# Editing a minibinder against a DUF1850 domain-containing protein

The target, a DUF1850 domain-containing protein: MMVNYRIYIFLAALGAGIIAYSFQPLSFLVVRDKTTGEEIFTQRISPGEKFKLTYIHSVEKIIVTGIFTVDEDNRIILWETYFPSPGTGLPVEARPDRESGQLVLKGINEPREISFFTLSINDYKLILREYEVLLSPPERDGHIIEILARKRAGIVWMVENLKTRLAIAN

The starting binder and first reference: SEEREARRQAILRGLAYVRDRMYYLYNVPKRAAREVGDEEKMAYYDRQIDDYRALLHELLKALREVEA

Modelled complex:
């Protein structure tokens, strides 16, 4: 075969591109148990993609839902909150929403650090796409839970996506 | 009963207070100690958080008994 260095240059460029793509930074939604050091949940999240945090309000026994997104700077943004009735610590500015039959505060658009000491009575759940994750099993009563966004290499996403697809197939 | 409900509400208020104290300790003095690398102060605040965690467990037990 005649040496064609243009072919070798092309293959080298393709290889470099594949490597660069595999290590490009992507945003991940990460949930950590700071008390034990365990990472409970890690999944890719696109800027503007929504996730929910739901819990049972201790006093009112109602379900409160927070709708969040992640911005391009990996800040978690509180977007909306829903709850069926007024309650202690719930925003008084919320308005009735006829379609859901709940009180809704929209357009919040505030950066938030999400950390809390979990209790099983509050039934904390994180919802992202098809994932629903219980954050407050009784084994974690009194543990501090942190939800944050972090940049990680794209190869981490490929590994996590494969593990998730295998778990769903079971 | 009104008495059972009043006791339940008192326990829930206690849980909220204890959790707020733990949150404060973690995010204010412990965080400040972590930022300057003061391991002794971090351990001091962790012990206080552990004490509150034990109280949380007792309050949760009391709540289950009231709701039984």
């Amino acid at each position: 075969m005649m040496v064609n260095y243009r072919i070798y240059i092309f293959l080298a460029a393709l290889g470099a591109g594949i490597i660069a793509y595999s290590f490009q930074p992507l945003s991940f939604l990460v949930v950590r148990d700071k008390t034990t050091g365990e990472e409970i949940f890690t999944q890719r999240i696109s800027p503007g993609e929504k996730f929910k945090l739901t819990y049972i309000h201790s006093v009112e026994k109602i379900i409160v839902t927070g709708i969040f997104t992640v911005d391009e700077d990996n800040r978690i943004i509180l977007w909306e909150t829903y709850f069926p009735s007024p309650g202690t610590g719930l925003p008084v500015e919320a308005r009735p929403d006829r379609e859901s039959g709940q009180l809704v505060l929209k357009g919040i658009n505030e950066p938030r650090e999400i950390s809390f000491f979990t209790l099983s009575i509050n039934d904390y759940k994180l919802i992202l796409r098809e994932y629903e994750v219980l954050l407050s099993p009784p084994e974690r009563d009194g543990h501090i839970i942190e939800i944050l966004a972090r940049k990680r290499a794209g190869i981490v996403w490929m590994v996590e996506n494969l593990k998730t697809r295998l778990a769903i197939a079971n | 009963s009104e008495e059972r409900e009043a006791r339940r509400q008192a326990i829930l208020r206690g849980l909220a207070y204890v959790r707020d104290r733990m949150y404060y300790l973690y995010n204010v003095p412990k965080r400040a100690a972590r930022e300057v690398g003061d391991e002794e102060k971090m351990a001091y605040y962790d012990r206080q958080i552990d004490d509150y965690r034990a109280l949380l467990h007792e309050l949760l037990k009391a709540l289950r008994e009231v709701e039984a």

Every structure and binding outcome here is computed rather than measured.

## Step 1

With R8→I, L15→P and L60→F, is the binder predicted to be stronger or weaker than the reference?

Far weaker. In the reference, the binder's first helix puts R8 near the like-charged target K61 and L15 against target L119, while second-helix L60 meets target D141. The variant has no reliable placement. Proline disrupts helices, which could outweigh any relief from charge repulsion.

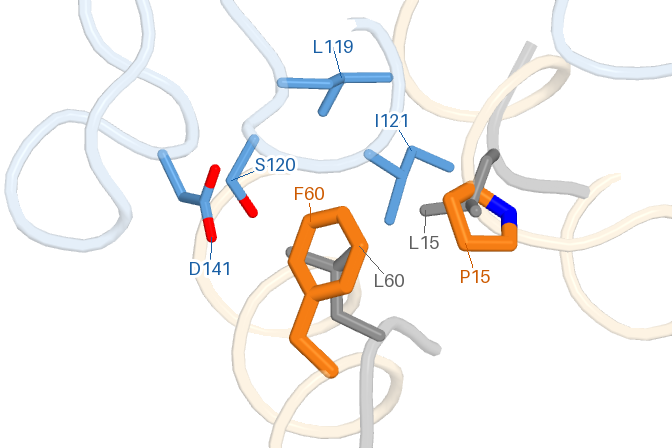
L60→F and L15→P near target L119, I121 and D141, with old side chains gray, new ones orange and target residues blue. In every panel, a dashed line is a polar contact in that particular model; some don't hold up in repeat predictions, and the text doesn't count them.

## Step 2

Do R19→Q and V28→Y, both in the first helix, improve predicted affinity?

Yes, and the variant becomes the reference. Like the arginine, Q19 lies against target F117 and L119 and hydrogen-bonds to N122 and the F117 backbone, though the bond to target Y124 is lost. Position 28 makes no lasting contact either way. Elsewhere, binder R13 gains contact with target V59, and binder H57 loses its bond to the target D141 backbone. These mixed changes do not clearly explain the gain.

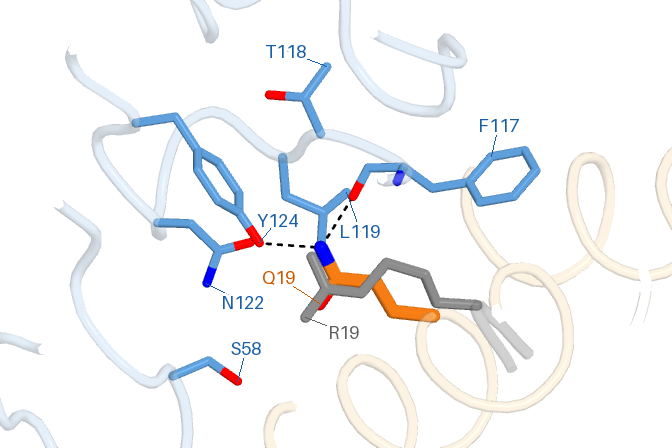
R19→Q among target F117, L119, N122 and Y124.

## Step 3

True or false: the L12→M, L56→F and L60→E variant is predicted to outbind the reference.

False; it falls far short. Binder L12 only grazes the target, but second-helix L56 and L60 both rest on target L119, and L60 also on D141. The variant's contacts are uncertain, but a glutamate at 60 could repel that aspartate while removing nonpolar cover.

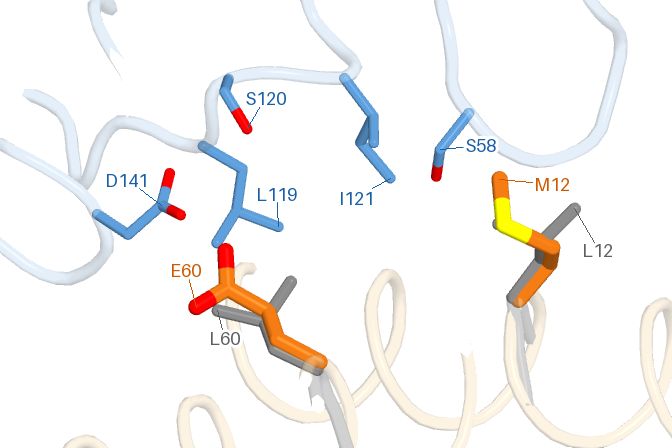
L12→M and L60→E, overlaid on the reference's pose, near target S58, L119 and D141.

## Step 4

Which better describes the Y26→D and R53→N variant: a stronger predicted binder or a weaker one?

A weaker one. First-helix Y26 spans target S115, F117 and I144, whereas D26 reaches only F117. Second-helix N53 keeps the arginine's hydrogen bond to the target G142 backbone but not its packing there. Binder H57 regains its bond to the target D141 backbone, apparently too little to offset the shorter side chains.

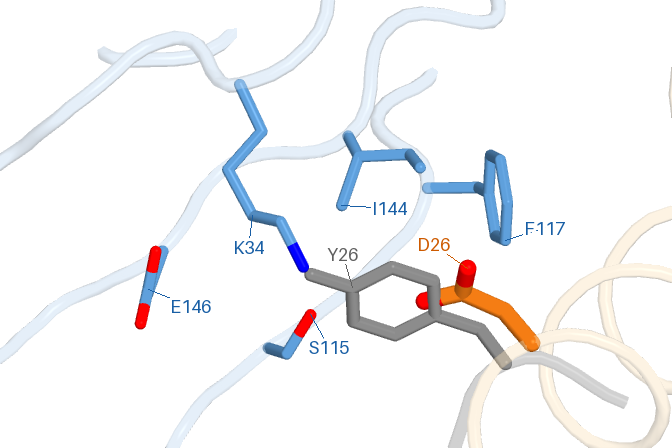
Y26→D beside target S115, F117 and I144.

## Step 5

Do L56→F and L60→F give better computed affinity than the reference has?

No, far poorer, and no dependable complex emerges. Both leucines sit against target L119. Phenylalanine is also nonpolar, so the likely trouble is shape: its bulky, rigid ring may not fit at one or both positions.

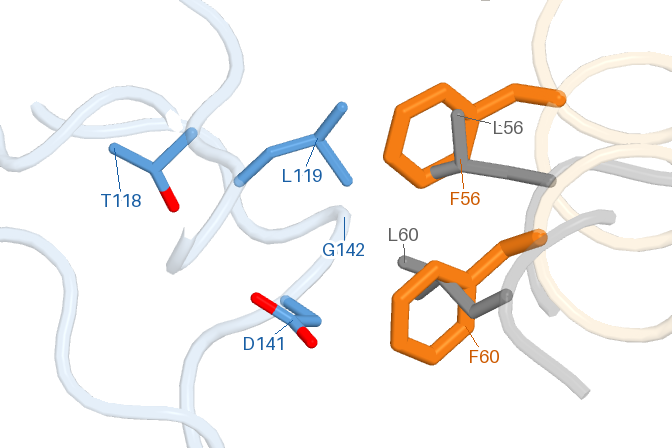
L56→F and L60→F near target L119, D141 and G142.

## Step 6

True or false: Y23→Q with L56→H is expected to beat the reference in binding.

False; it does much worse, with no clear binding position. First-helix Y23 only skims target S115, F116 and F117, while binder L56 leans on L119. A polar histidine ring may suit that leucine poorly, though either edit could be responsible.

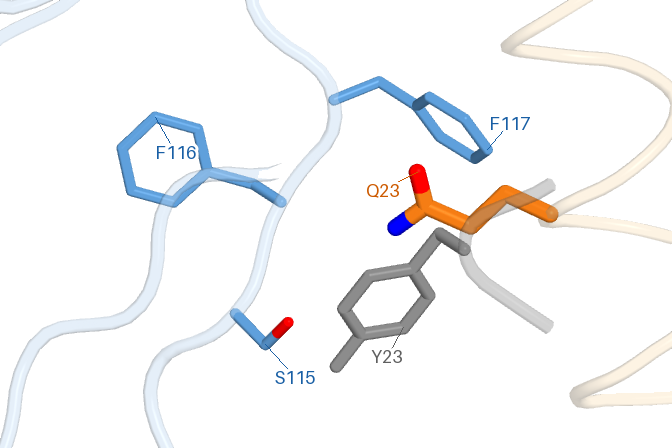
Y23→Q beside target S115, F116 and F117.

## Step 7

Is the Q19→L and Y26→F variant modelled as a stronger binder or a weaker one?

A much weaker one, and its contacts cannot be trusted. Leucine cannot reproduce the side-chain hydrogen bonds from binder Q19 to target N122 and the F117 backbone, a plausible cause. Binder Y26 loses its hydroxyl at the same time, which may also matter.

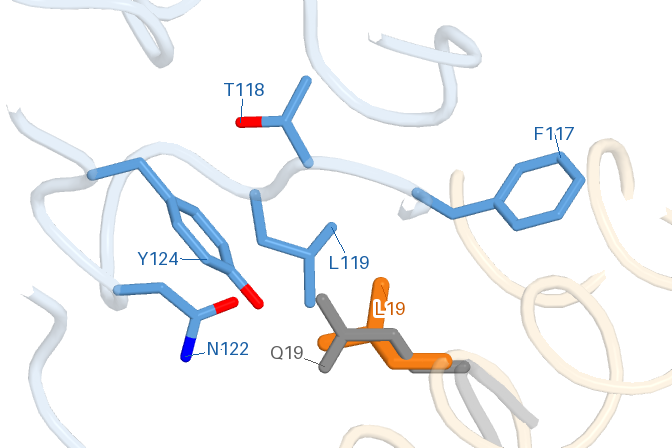
Q19→L, overlaid on the reference's pose, among target F117, L119 and N122.

## Step 8

Do the first-helix edits L12→M and L15→V raise predicted affinity?

No, it drops sharply, leaving the placement unresolved. Binder L12 brushes target S58, V59 and I121, and L15 presses on L119. Valine is shorter and less at home in a helix, so it may weaken that contact, but its effect is not isolated.

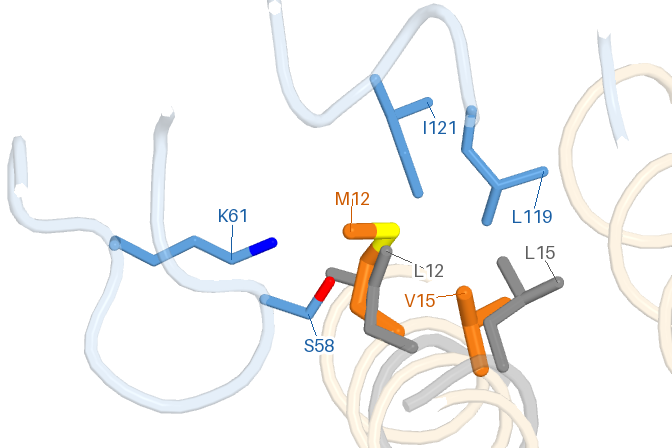
L12→M and L15→V near target S58, L119 and I121.

## Step 9

True or false: the Y23→I and L56→K variant should outperform the reference in modelled binding.

False; it underperforms by a wide margin and docks unconvincingly. Binder Y23 has only light contact to lose. Lysine at 56, however, would put a charge where leucine covers the nonpolar target L119, which seems the likelier cost.

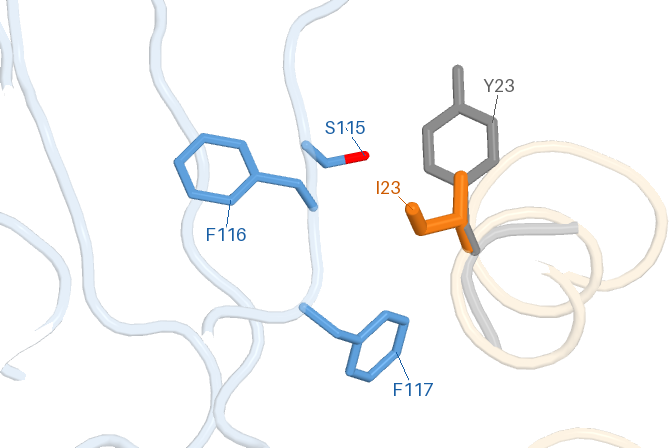
Y23→I, overlaid on the reference's pose, beside target S115, F116 and F117.

## Step 10

Do L15→E, Y23→L and Y26→E make a stronger or a weaker predicted binder?

A far weaker one, with no credible bound arrangement. Besides altering the lightly engaged position 23, these edits put acids where binder L15 meets target L119 and Y26 covers F117 and I144. Burying charges against those nonpolar side chains is probably costly.

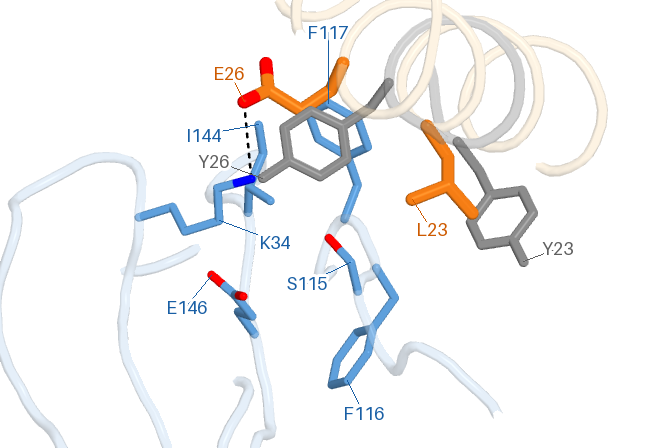
Y26→E and Y23→L near target S115, F117 and I144.

## Step 11

Do L56→M and H57→M, in the binder's second helix, give better predicted affinity?

Yes, and both edits join the reference. The partners stay the same, target L119 for position 56 and target D141 for 57, so contacts alone do not explain the gain. Flexible, uncharged methionine may fit at 56 where rings or lysine do not, but M57 could equally deserve the credit.

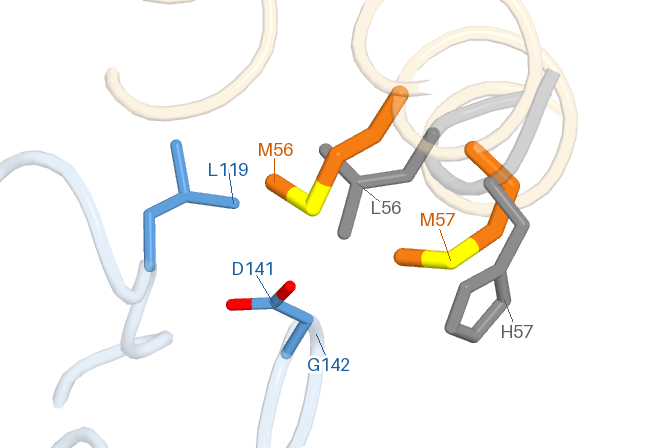
Binder L56→M and H57→M beside target L119, D141 and G142.

## Step 12

True or false: R21→S with R64→M is predicted to bind better than the reference.

False; the two roughly tie, and the reference stays. First-helix position 21 has no sustained contact before or after. Second-helix R64 forms a salt bridge with target D141 that methionine gives up, suggesting that this bridge adds little.

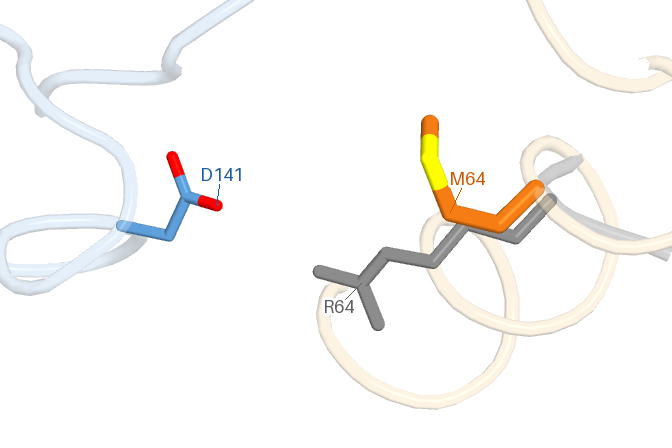
R64→M near target D141.

## Step 13

With L15→M and A16→N, is the binder expected to be stronger or weaker?

Far weaker. Where L15 sits firmly against target L119, M15 only grazes L119 and I121, and binder L60 also loses its hold on L119. Neighbouring N16, like the alanine, merely skims target S58 and V59, now also brushing target H57. Looser packing around L119 is a likely cause.

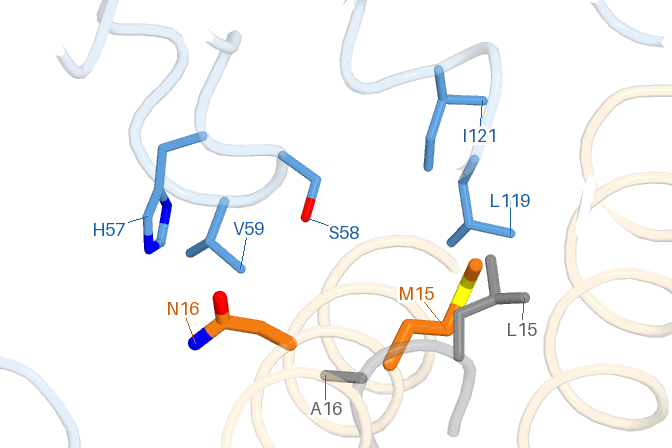
A16→N and L15→M near target S58, V59, L119 and I121.

## Step 14

Do the first-helix edits A16→L, D20→S and P29→D improve computed affinity?

Yes, and all three pass into the reference. Alanine hardly reaches the target's loop residues S58 and V59, whereas L16 settles against V59 and T88. Positions 20 and 29 make no regular contact before or after. The added nonpolar packing is the visible explanation, though the other edits may contribute.

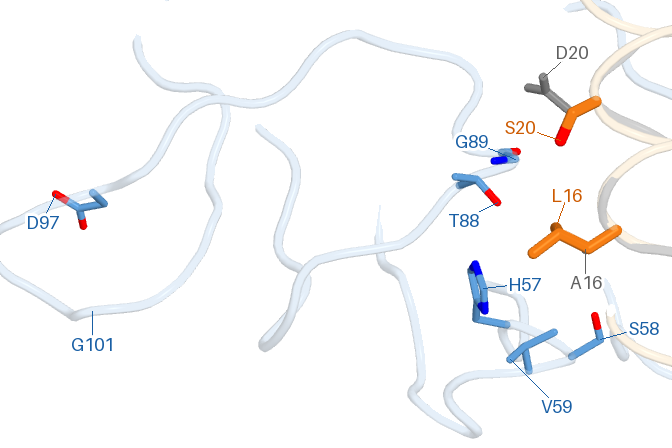
A16→L and D20→S near target S58, V59 and T88.

## Step 15

True or false: the R13→K and Y26→E variant is modelled to outbind the reference.

False; it underperforms. First-helix K13 keeps the arginine's contact with target V59. E26 trades the tyrosine's hydrogen bond to target K34 for a salt bridge and still meets F117 and I144, but loses S115, which binder Y23 picks up. A charge pair may be a poor substitute for the broad ring, although K13 could share the blame.

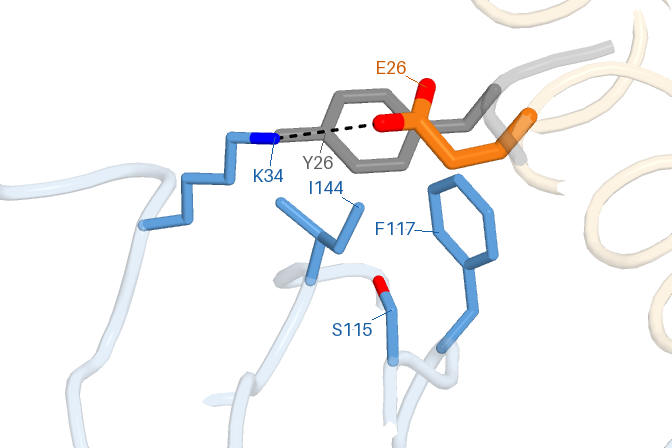
Y26→E among target K34, S115, F117 and I144.

## Step 16

Is the L12→E and R34→Y variant a stronger or a weaker predicted binder?

A weaker one, so the reference stands. In the first helix, E12 replaces the leucine's glancing contacts with a salt bridge to target K61, and binder R8 no longer sits near that like charge. Position 34 has no stable contact either way. These changes look helpful and do not explain the loss.

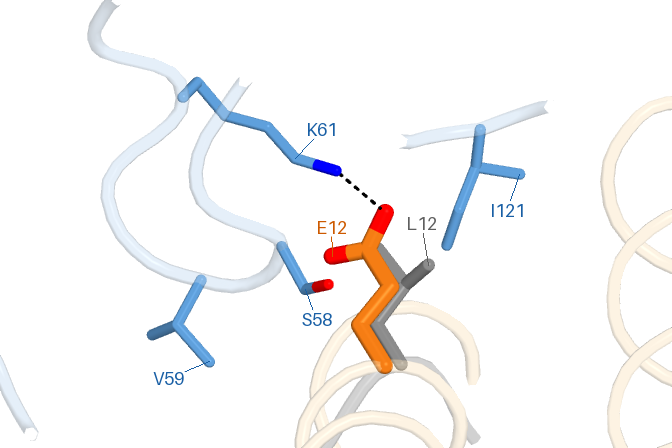
L12→E near target S58, V59, K61 and I121.

## Which design comes out best?

The step 14 design, predicted to bind far better than the start, with a confidently modelled interface. It carries A16→L, R19→Q, D20→S, V28→Y, P29→D, L56→M and H57→M.

Its sequence: SEEREARRQAILRGLLYVQSRMYYLYNYDKRAAREVGDEEKMAYYDRQIDDYRALMMELLKALREVEA

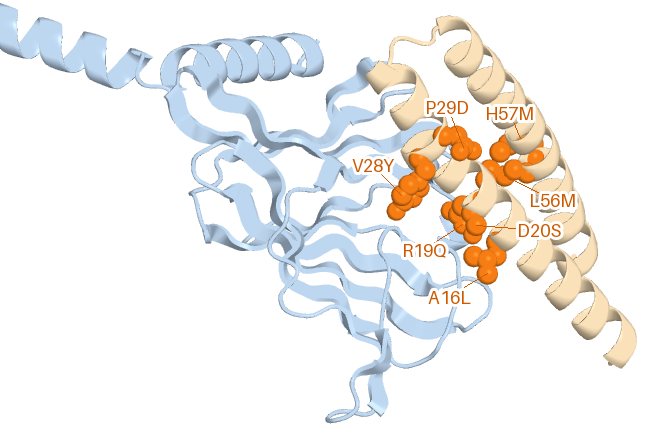
The final complex, with the target pale blue, the binder pale orange and side chains that differ from the start as orange spheres.

## What does this target want from a binder?

Since edits always come in groups, preferences at single positions are inferences. The predictions favor nonpolar, nonaromatic side chains around target L119: leucine at binder 15 and 60, and methionine or leucine at 56. They also favor leucine at 16 to reach target V59 and T88, and accept methionine at 57 beside target D141.

Around target F117, the favored design keeps binder M22, I49 and the broad ring of Y26. Polar side chains anchor it to the target backbone: binder Q19 to F117, N27 to S115 and R53 to G142.

The predictions disfavor variants that replace binder L15, put rings or charges at 56 or 60, remove hydrogen bonding at 19, or place an acid at 26. Close nonpolar fit and hydrogen bonds to the backbone appear to count for more than added salt bridges.